The target is an antibiotic biosynthesis monooxygenase, or possibly one domain of it. Its site combines a helical patch rich in aromatic residues, a loop, and an adjoining strand.

Target sequence: MSQYIAMNRFLVIPENEEAFQKRWLDREVLLKTVPGFVSFQFLKGPEKEGARLYASHTVWDSYDAFVAWTQSEQFRQAHAGAGQGRALTAGPPVFEGFSVLQNVTV

The binder is a nanobody, numbered sequentially along its chain, with this starting sequence: QVQLQESGGGLVQPGGSLRLSCAASGSSFGKHSLGWYRQPPGKQREWVATIDQFGIIYYADSVKGRFAISRDNAKNTVYLQMNDLKPEDTAVYYCNARPGTTESWGQGTQVTVSS

All structures here are predictions, and each effect reflects a computed assessment of the modelled interface, with nothing measured.

At the outset, the binder's CDR2 loop sets Phe54 against target Phe66, Thr70, Phe75 and Phe95, and Ile56 against Phe75 and His79. Binder Trp47 covers target Gly91 and Pro92, Thr50 meets Pro92, and Tyr58 meets Pro93. From the framework, Asp61 and Lys64 hydrogen-bond to the target loop's backbone, while Arg98 in CDR3 rests on target Val94. Every swap is in the binder, and each step is made on and compared with the incumbent, the best design so far.

Step 1 makes Ile56Asp and Gly100Leu, and predicted binding is much weaker. The variant has no reliable placement, so only the old contacts can guide us. Aspartate puts a charge where isoleucine lay against target Phe75 and His79, and leucine adds bulk where glycine grazed target Val94 and Phe95. Either could be costly.

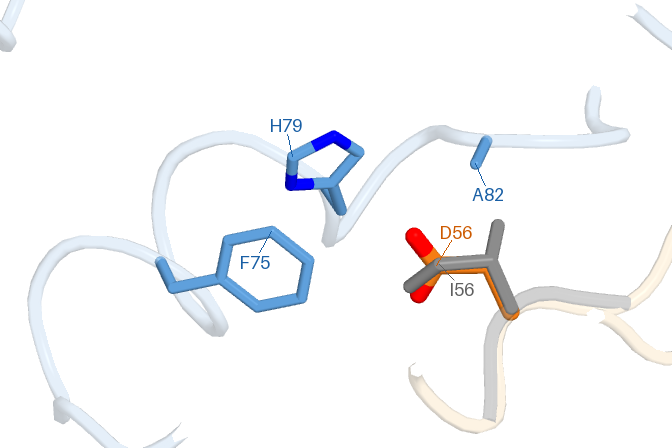
Ile56Asp overlaid on the earlier pose near target Phe75, His79 and Ala82, with the old side chain gray, the new one orange and target residues blue. Only one of the repeated predictions is pictured each time, with dashes for its possible hydrogen bonds; the discussion ignores those that don't recur across predictions.

Step 2, Ile56Leu with Pro99Tyr, is favored by the calculation and becomes the incumbent. Leucine stays hydrophobic and keeps the contacts with target Phe75 and His79. Position 99, in CDR3, has no consistent partner before or after. A better leucine fit or a loop freed from proline's constraint might help, but the contacts do not settle it.

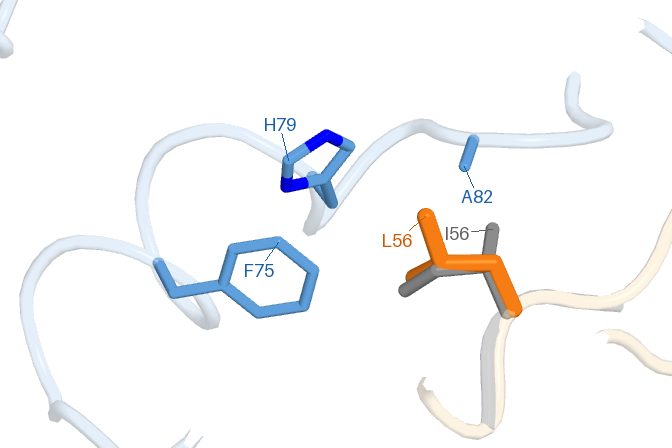
Ile56Leu beside target Phe75, His79 and Ala82.

Step 3 combines Phe54Trp, Leu56Gln and Arg98Thr, for a large predicted loss. Tryptophan keeps all of phenylalanine's partners. The polar glutamine holds target His79 but lets go of Phe75, and the short threonine no longer reaches target Val94. Those lost contacts are the likelier causes.

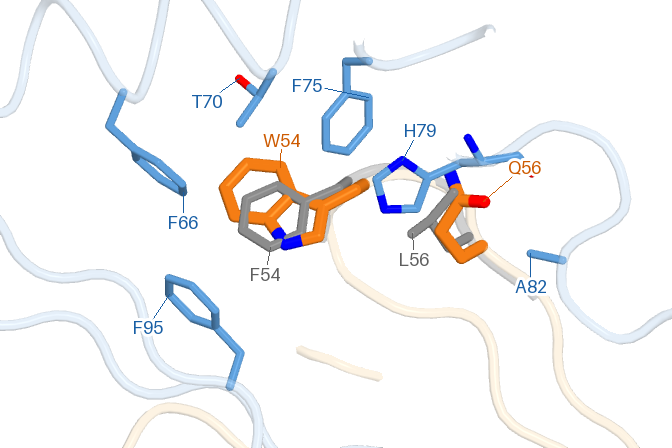
Phe54Trp and Leu56Gln among target Phe66, Thr70, Phe75, His79 and Phe95.

With Lys31Arg, His32Tyr and Phe54Trp in step 4, the modelled interface improves, and all three swaps are carried forward. Neither CDR1 position engages the target steadily in either form. Trp54 again meets target Phe66, Thr70, Phe75 and Phe95, where its broader ring plausibly covers more hydrophobic surface. It cannot take sole credit, but its presence here shifts suspicion for step 3 further toward the other swaps.

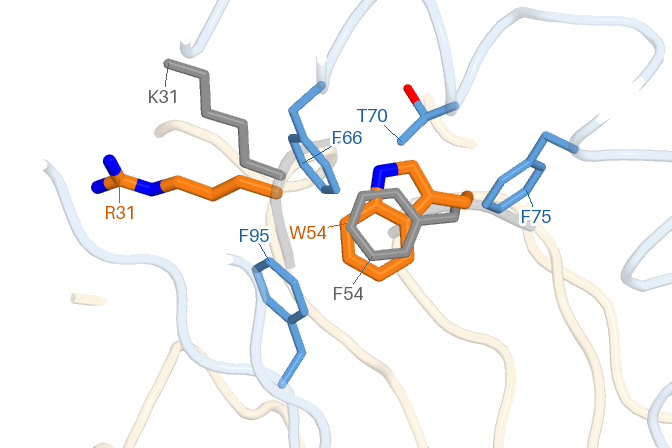
Phe54Trp and Lys31Arg, with target Phe66, Thr70, Phe75 and Phe95.

Step 5 brings Thr50Val, Tyr58Val and Gly100Leu, and the predicted effect is strongly negative. No dependable pose emerges. Valine removes the hydroxyl at position 50, beside target Pro92, and the ring at position 58, beside target Pro93. Aromatic rings stack well on proline, so that loss may matter, although Gly100Leu also featured in the step 1 decline.

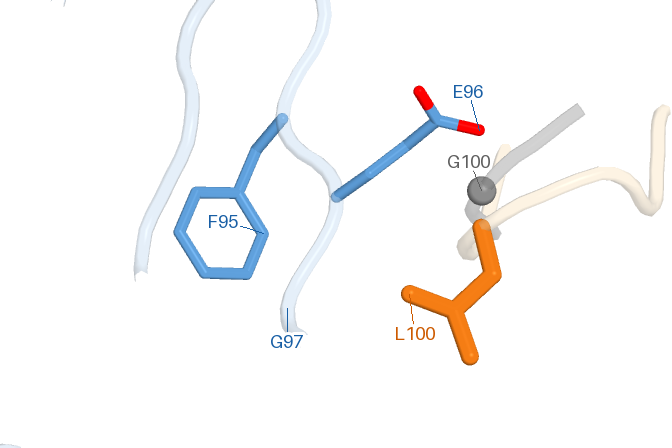
Gly100Leu overlaid on the earlier pose beside target Phe95, Glu96 and Gly97.

In step 6, Thr101Leu and Thr102Val leave predicted binding essentially unchanged, and the incumbent stays. Position 101 only brushes target Glu96 with either side chain, and position 102 has no regular contact. Extra hydrophobicity presumably offers little where there is so little to bury it against.

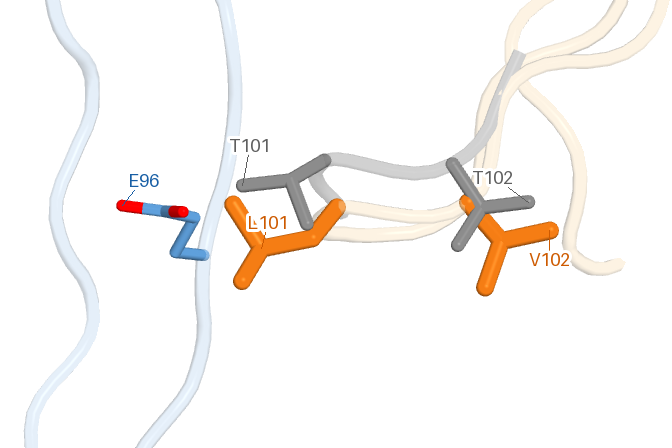
Thr101Leu and Thr102Val near target Glu96.

Step 7, with Tyr58Lys, Tyr59His and Gly100Leu, is heavily disfavored by the calculation. The binder's position again becomes uncertain. Lysine replaces the ring on target Pro93 with a flexible, charged chain, while Tyr59 had only a marginal contact with target Ala87. The recurrence of Gly100Leu suggests little room at position 100, though that swap has always had company.

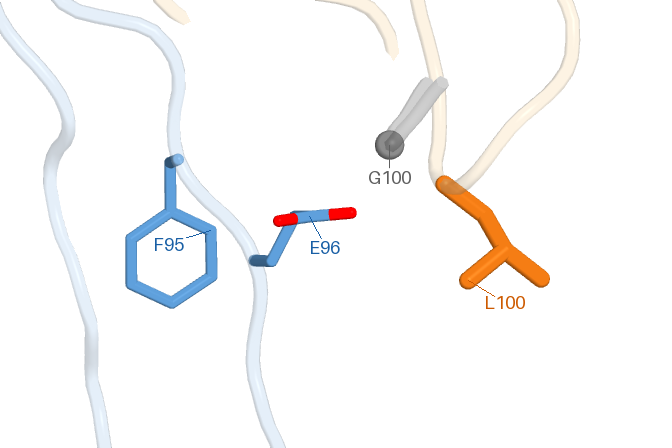
Gly100Leu overlaid on the earlier pose next to target Phe95 and Glu96.

Step 8 pairs Ile57Gly with Arg98Lys, and the modelled interface deteriorates sharply, leaving no trustworthy pose. Ile57 only skimmed target Ala82 and Gly83, but glycine could loosen CDR2 between the contacts made by Leu56 and Tyr58. Lysine preserves the charge of Arg98 but lacks its flat guanidinium group, and may sit less well on target Val94.

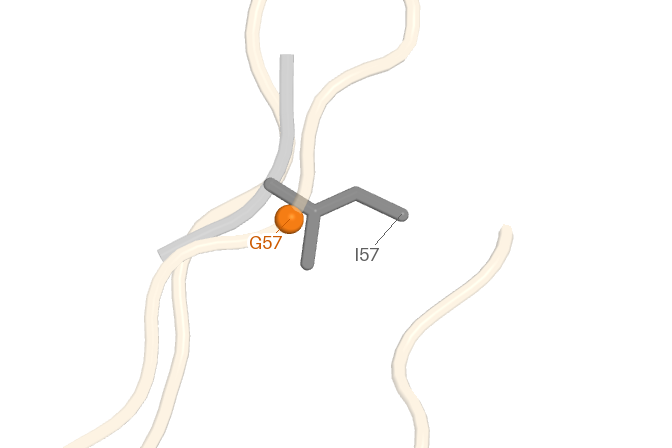
Ile57Gly overlaid on the earlier pose, with no target residue close enough to draw.

Step 9 makes Phe29Ser, Thr102Val and Glu103Gln, a predicted gain that yields a new incumbent. None of these positions has a stable target contact before or after. The difference appears at binder Tyr99, which now lies against target Phe95 and Glu96 and hydrogen-bonds to the backbone of Gly97. In this design, binder Gly100 also forms a backbone-to-backbone hydrogen bond with target Phe95. The swaps may help CDR3 settle along the strand, perhaps partly by removing a negative charge, but their shares cannot be separated.

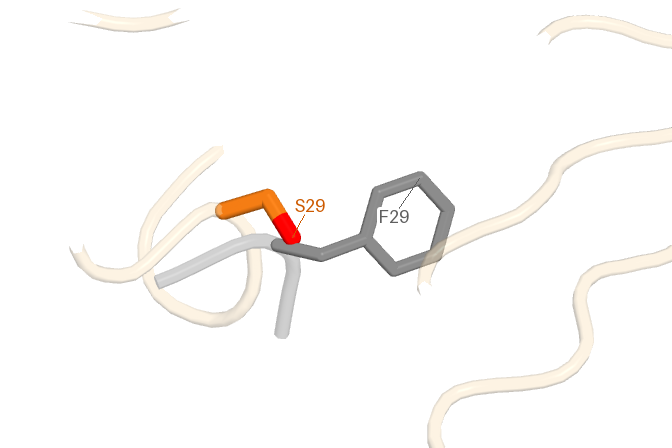
Phe29Ser, with no target residue near enough to be shown.

For Ile57Glu, Gly100Lys and Thr101Tyr in step 10, predicted binding is far weaker. Tyr101 gains packing and a hydrogen bond with target Glu96, and binder Lys64 now packs against target Gly83. However, position 100 loses its backbone bond, Tyr99 loses all its target contacts, and position 57 gives up its light touch on the loop. The new contacts apparently cannot repay the disruption along the strand.

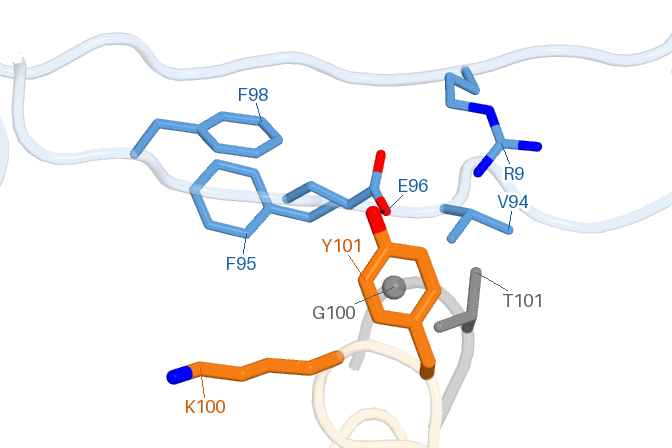
Thr101Tyr and Gly100Lys near target Val94, Phe95, Glu96 and Phe98.

Step 11 tries Thr50Ile and Tyr99Trp, with a strongly negative predicted effect. Isoleucine still meets target Pro92, but tryptophan keeps neither tyrosine's packing on target Phe95 and Glu96 nor its bond to Gly97. Being aromatic seems insufficient at position 99, where tyrosine's shape and hydroxyl may both count.

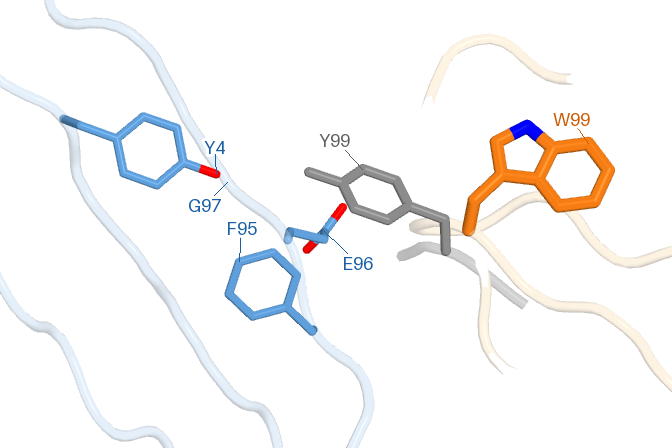
Tyr99Trp beside target Tyr4, Phe95, Glu96 and Gly97.

Tyr58Leu, Tyr99Gln and Gly100Pro together bring a large predicted loss in step 12. Leu58 maintains contact with target Pro93, but Gln99 finds no lasting partner. Pro100 rests on target Glu96 and loses the bond to Phe95, as might be expected of a residue with no backbone amide hydrogen to donate. Binder Leu56 also slips off target Phe75, suggesting that the disturbance extends to CDR2.

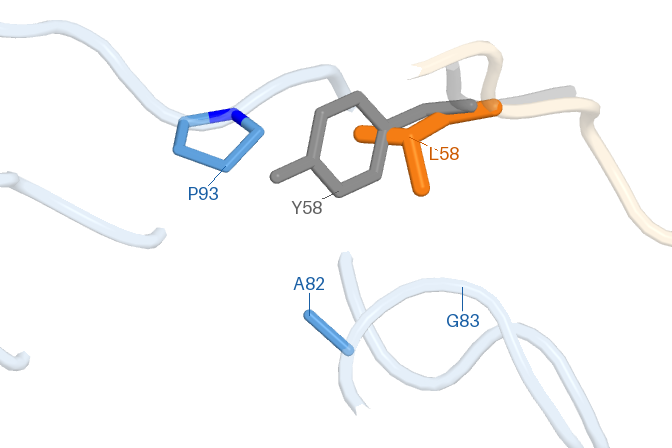
Tyr58Leu with target Ala82, Gly83 and Pro93.

Step 13 introduces Thr50Ile, Trp54Met and Gly100Leu, and the calculation strongly disfavors it. The complex cannot be placed with confidence. Methionine removes a broad ring from the target's phenylalanine cluster, leucine replaces the glycine bonded to target Phe95, and isoleucine adds bulk by target Pro92. Because Gly100Leu is present, this tells us little about methionine itself.

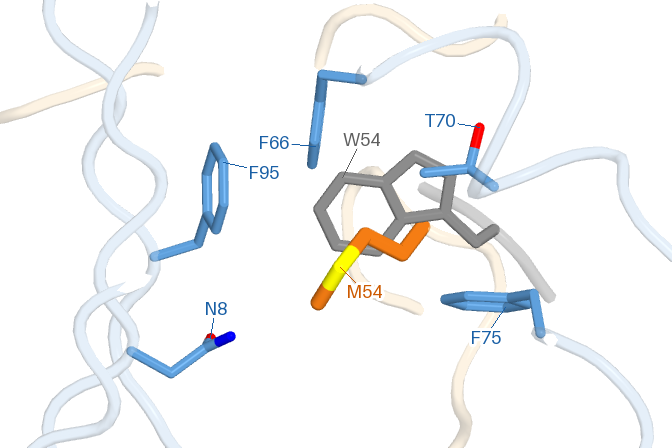
Trp54Met with target Phe66, Thr70, Phe75 and Phe95.

Under Thr50Asp, Tyr59Trp and Tyr99Lys in step 14, the modelled interface deteriorates greatly. Asp50 stays on target Pro92, though a charge is a poor match for that nonpolar ring, and Trp59 merely grazes target Gly83 and Ala87. Lys99 makes no steady contact, even with the acidic target Glu96. The unchanged Gly100 loses its backbone bond too, which suggests that Tyr99 helps hold it in place.

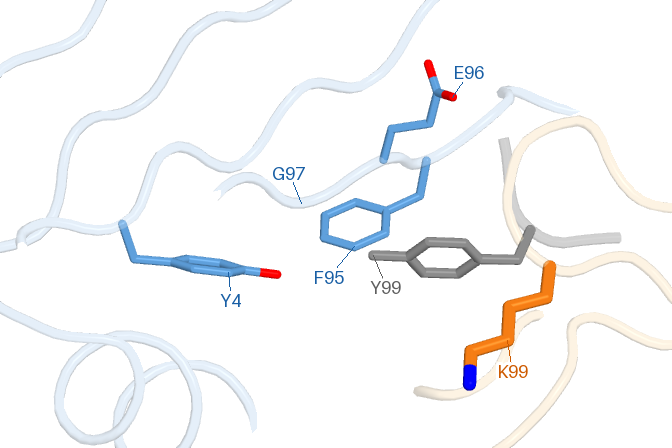
Tyr99Lys near target Tyr4, Phe95, Glu96 and Gly97.

Step 15 makes Tyr58His and Gly100Asn, and predicted binding weakens greatly. Histidine still lies on target Pro93. Asparagine trades the backbone bond for faint contacts along target Val94 to Gly97, and the unchanged Tyr99 loses its grip. As with lysine in step 10, a side chain at position 100 seems to dislodge its neighbor.

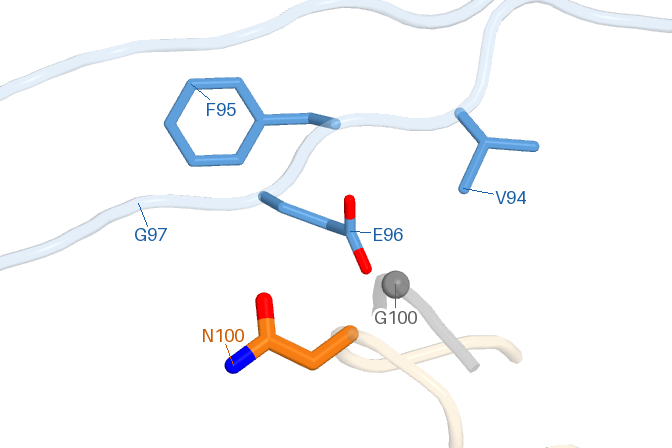
Gly100Asn alongside target Val94, Phe95, Glu96 and Gly97.

In step 16, Tyr58Leu and Tyr99Thr give a large predicted loss. Leucine again keeps target Pro93, while the small threonine makes none of Tyr99's contacts and the Gly100 backbone bond disappears. The lost contacts point to CDR3, although removing the ring at position 58 may add to the cost.

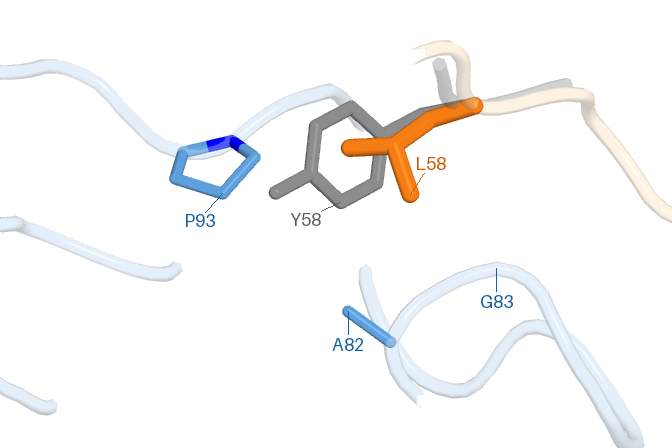
Tyr58Leu near target Ala82, Gly83 and Pro93.

The best design overall is the incumbent from step 9, carrying Phe29Ser, Lys31Arg, His32Tyr, Phe54Trp, Ile56Leu, Pro99Tyr, Thr102Val and Glu103Gln. Its predicted binding is far stronger than that of the starting design, and its interface is modelled with confidence.

Final sequence: QVQLQESGGGLVQPGGSLRLSCAASGSSSGRYSLGWYRQPPGKQREWVATIDQWGLIYYADSVKGRFAISRDNAKNTVYLQMNDLKPEDTAVYYCNARYGTVQSWGQGTQVTVSS

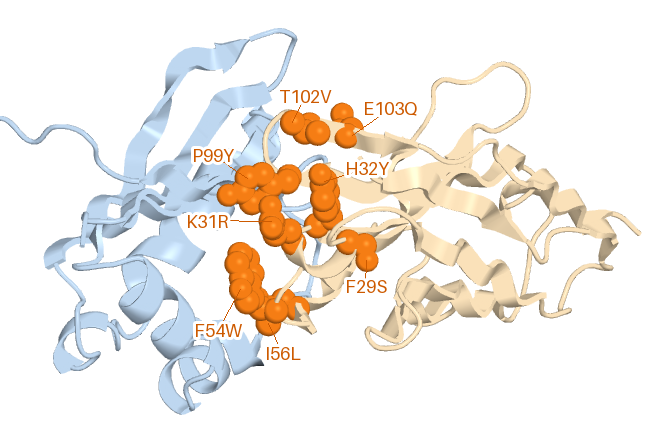
The whole final complex, with the target pale blue, the binder pale orange and side chains that differ from the start as orange spheres.

Against this target, the predictions favor a large aromatic at binder position 54, tryptophan in the best design, for target Phe66, Thr70, Phe75 and Phe95. Beside it they favor a hydrophobic residue such as Leu56 on target Phe75 and His79. Along the target strand they favor binder Arg98 on Val94, followed by Tyr99 and Gly100, which appear to support each other in hydrogen bonding to the backbone of Gly97 and Phe95.

The best model also retains binder Trp47, Thr50 and Tyr58 over the target's Gly91 to Pro93 stretch. Binder Asp61 bonds to the backbone of target Ala87, and Lys64 to that of Gly83 and Gly85, though these two residues and Trp47 are never varied.

The calculation disfavors designs with a polar or charged residue at position 56, any tested side chain at position 100, or a replacement for Thr50, Ile57, Tyr58, Tyr59, Arg98 or Tyr99. Since all these swaps come in combinations, the individual preferences remain inferences. The most consistent warning is to avoid disturbing Tyr99 and Gly100 once they engage the strand, even to gain a contact nearby.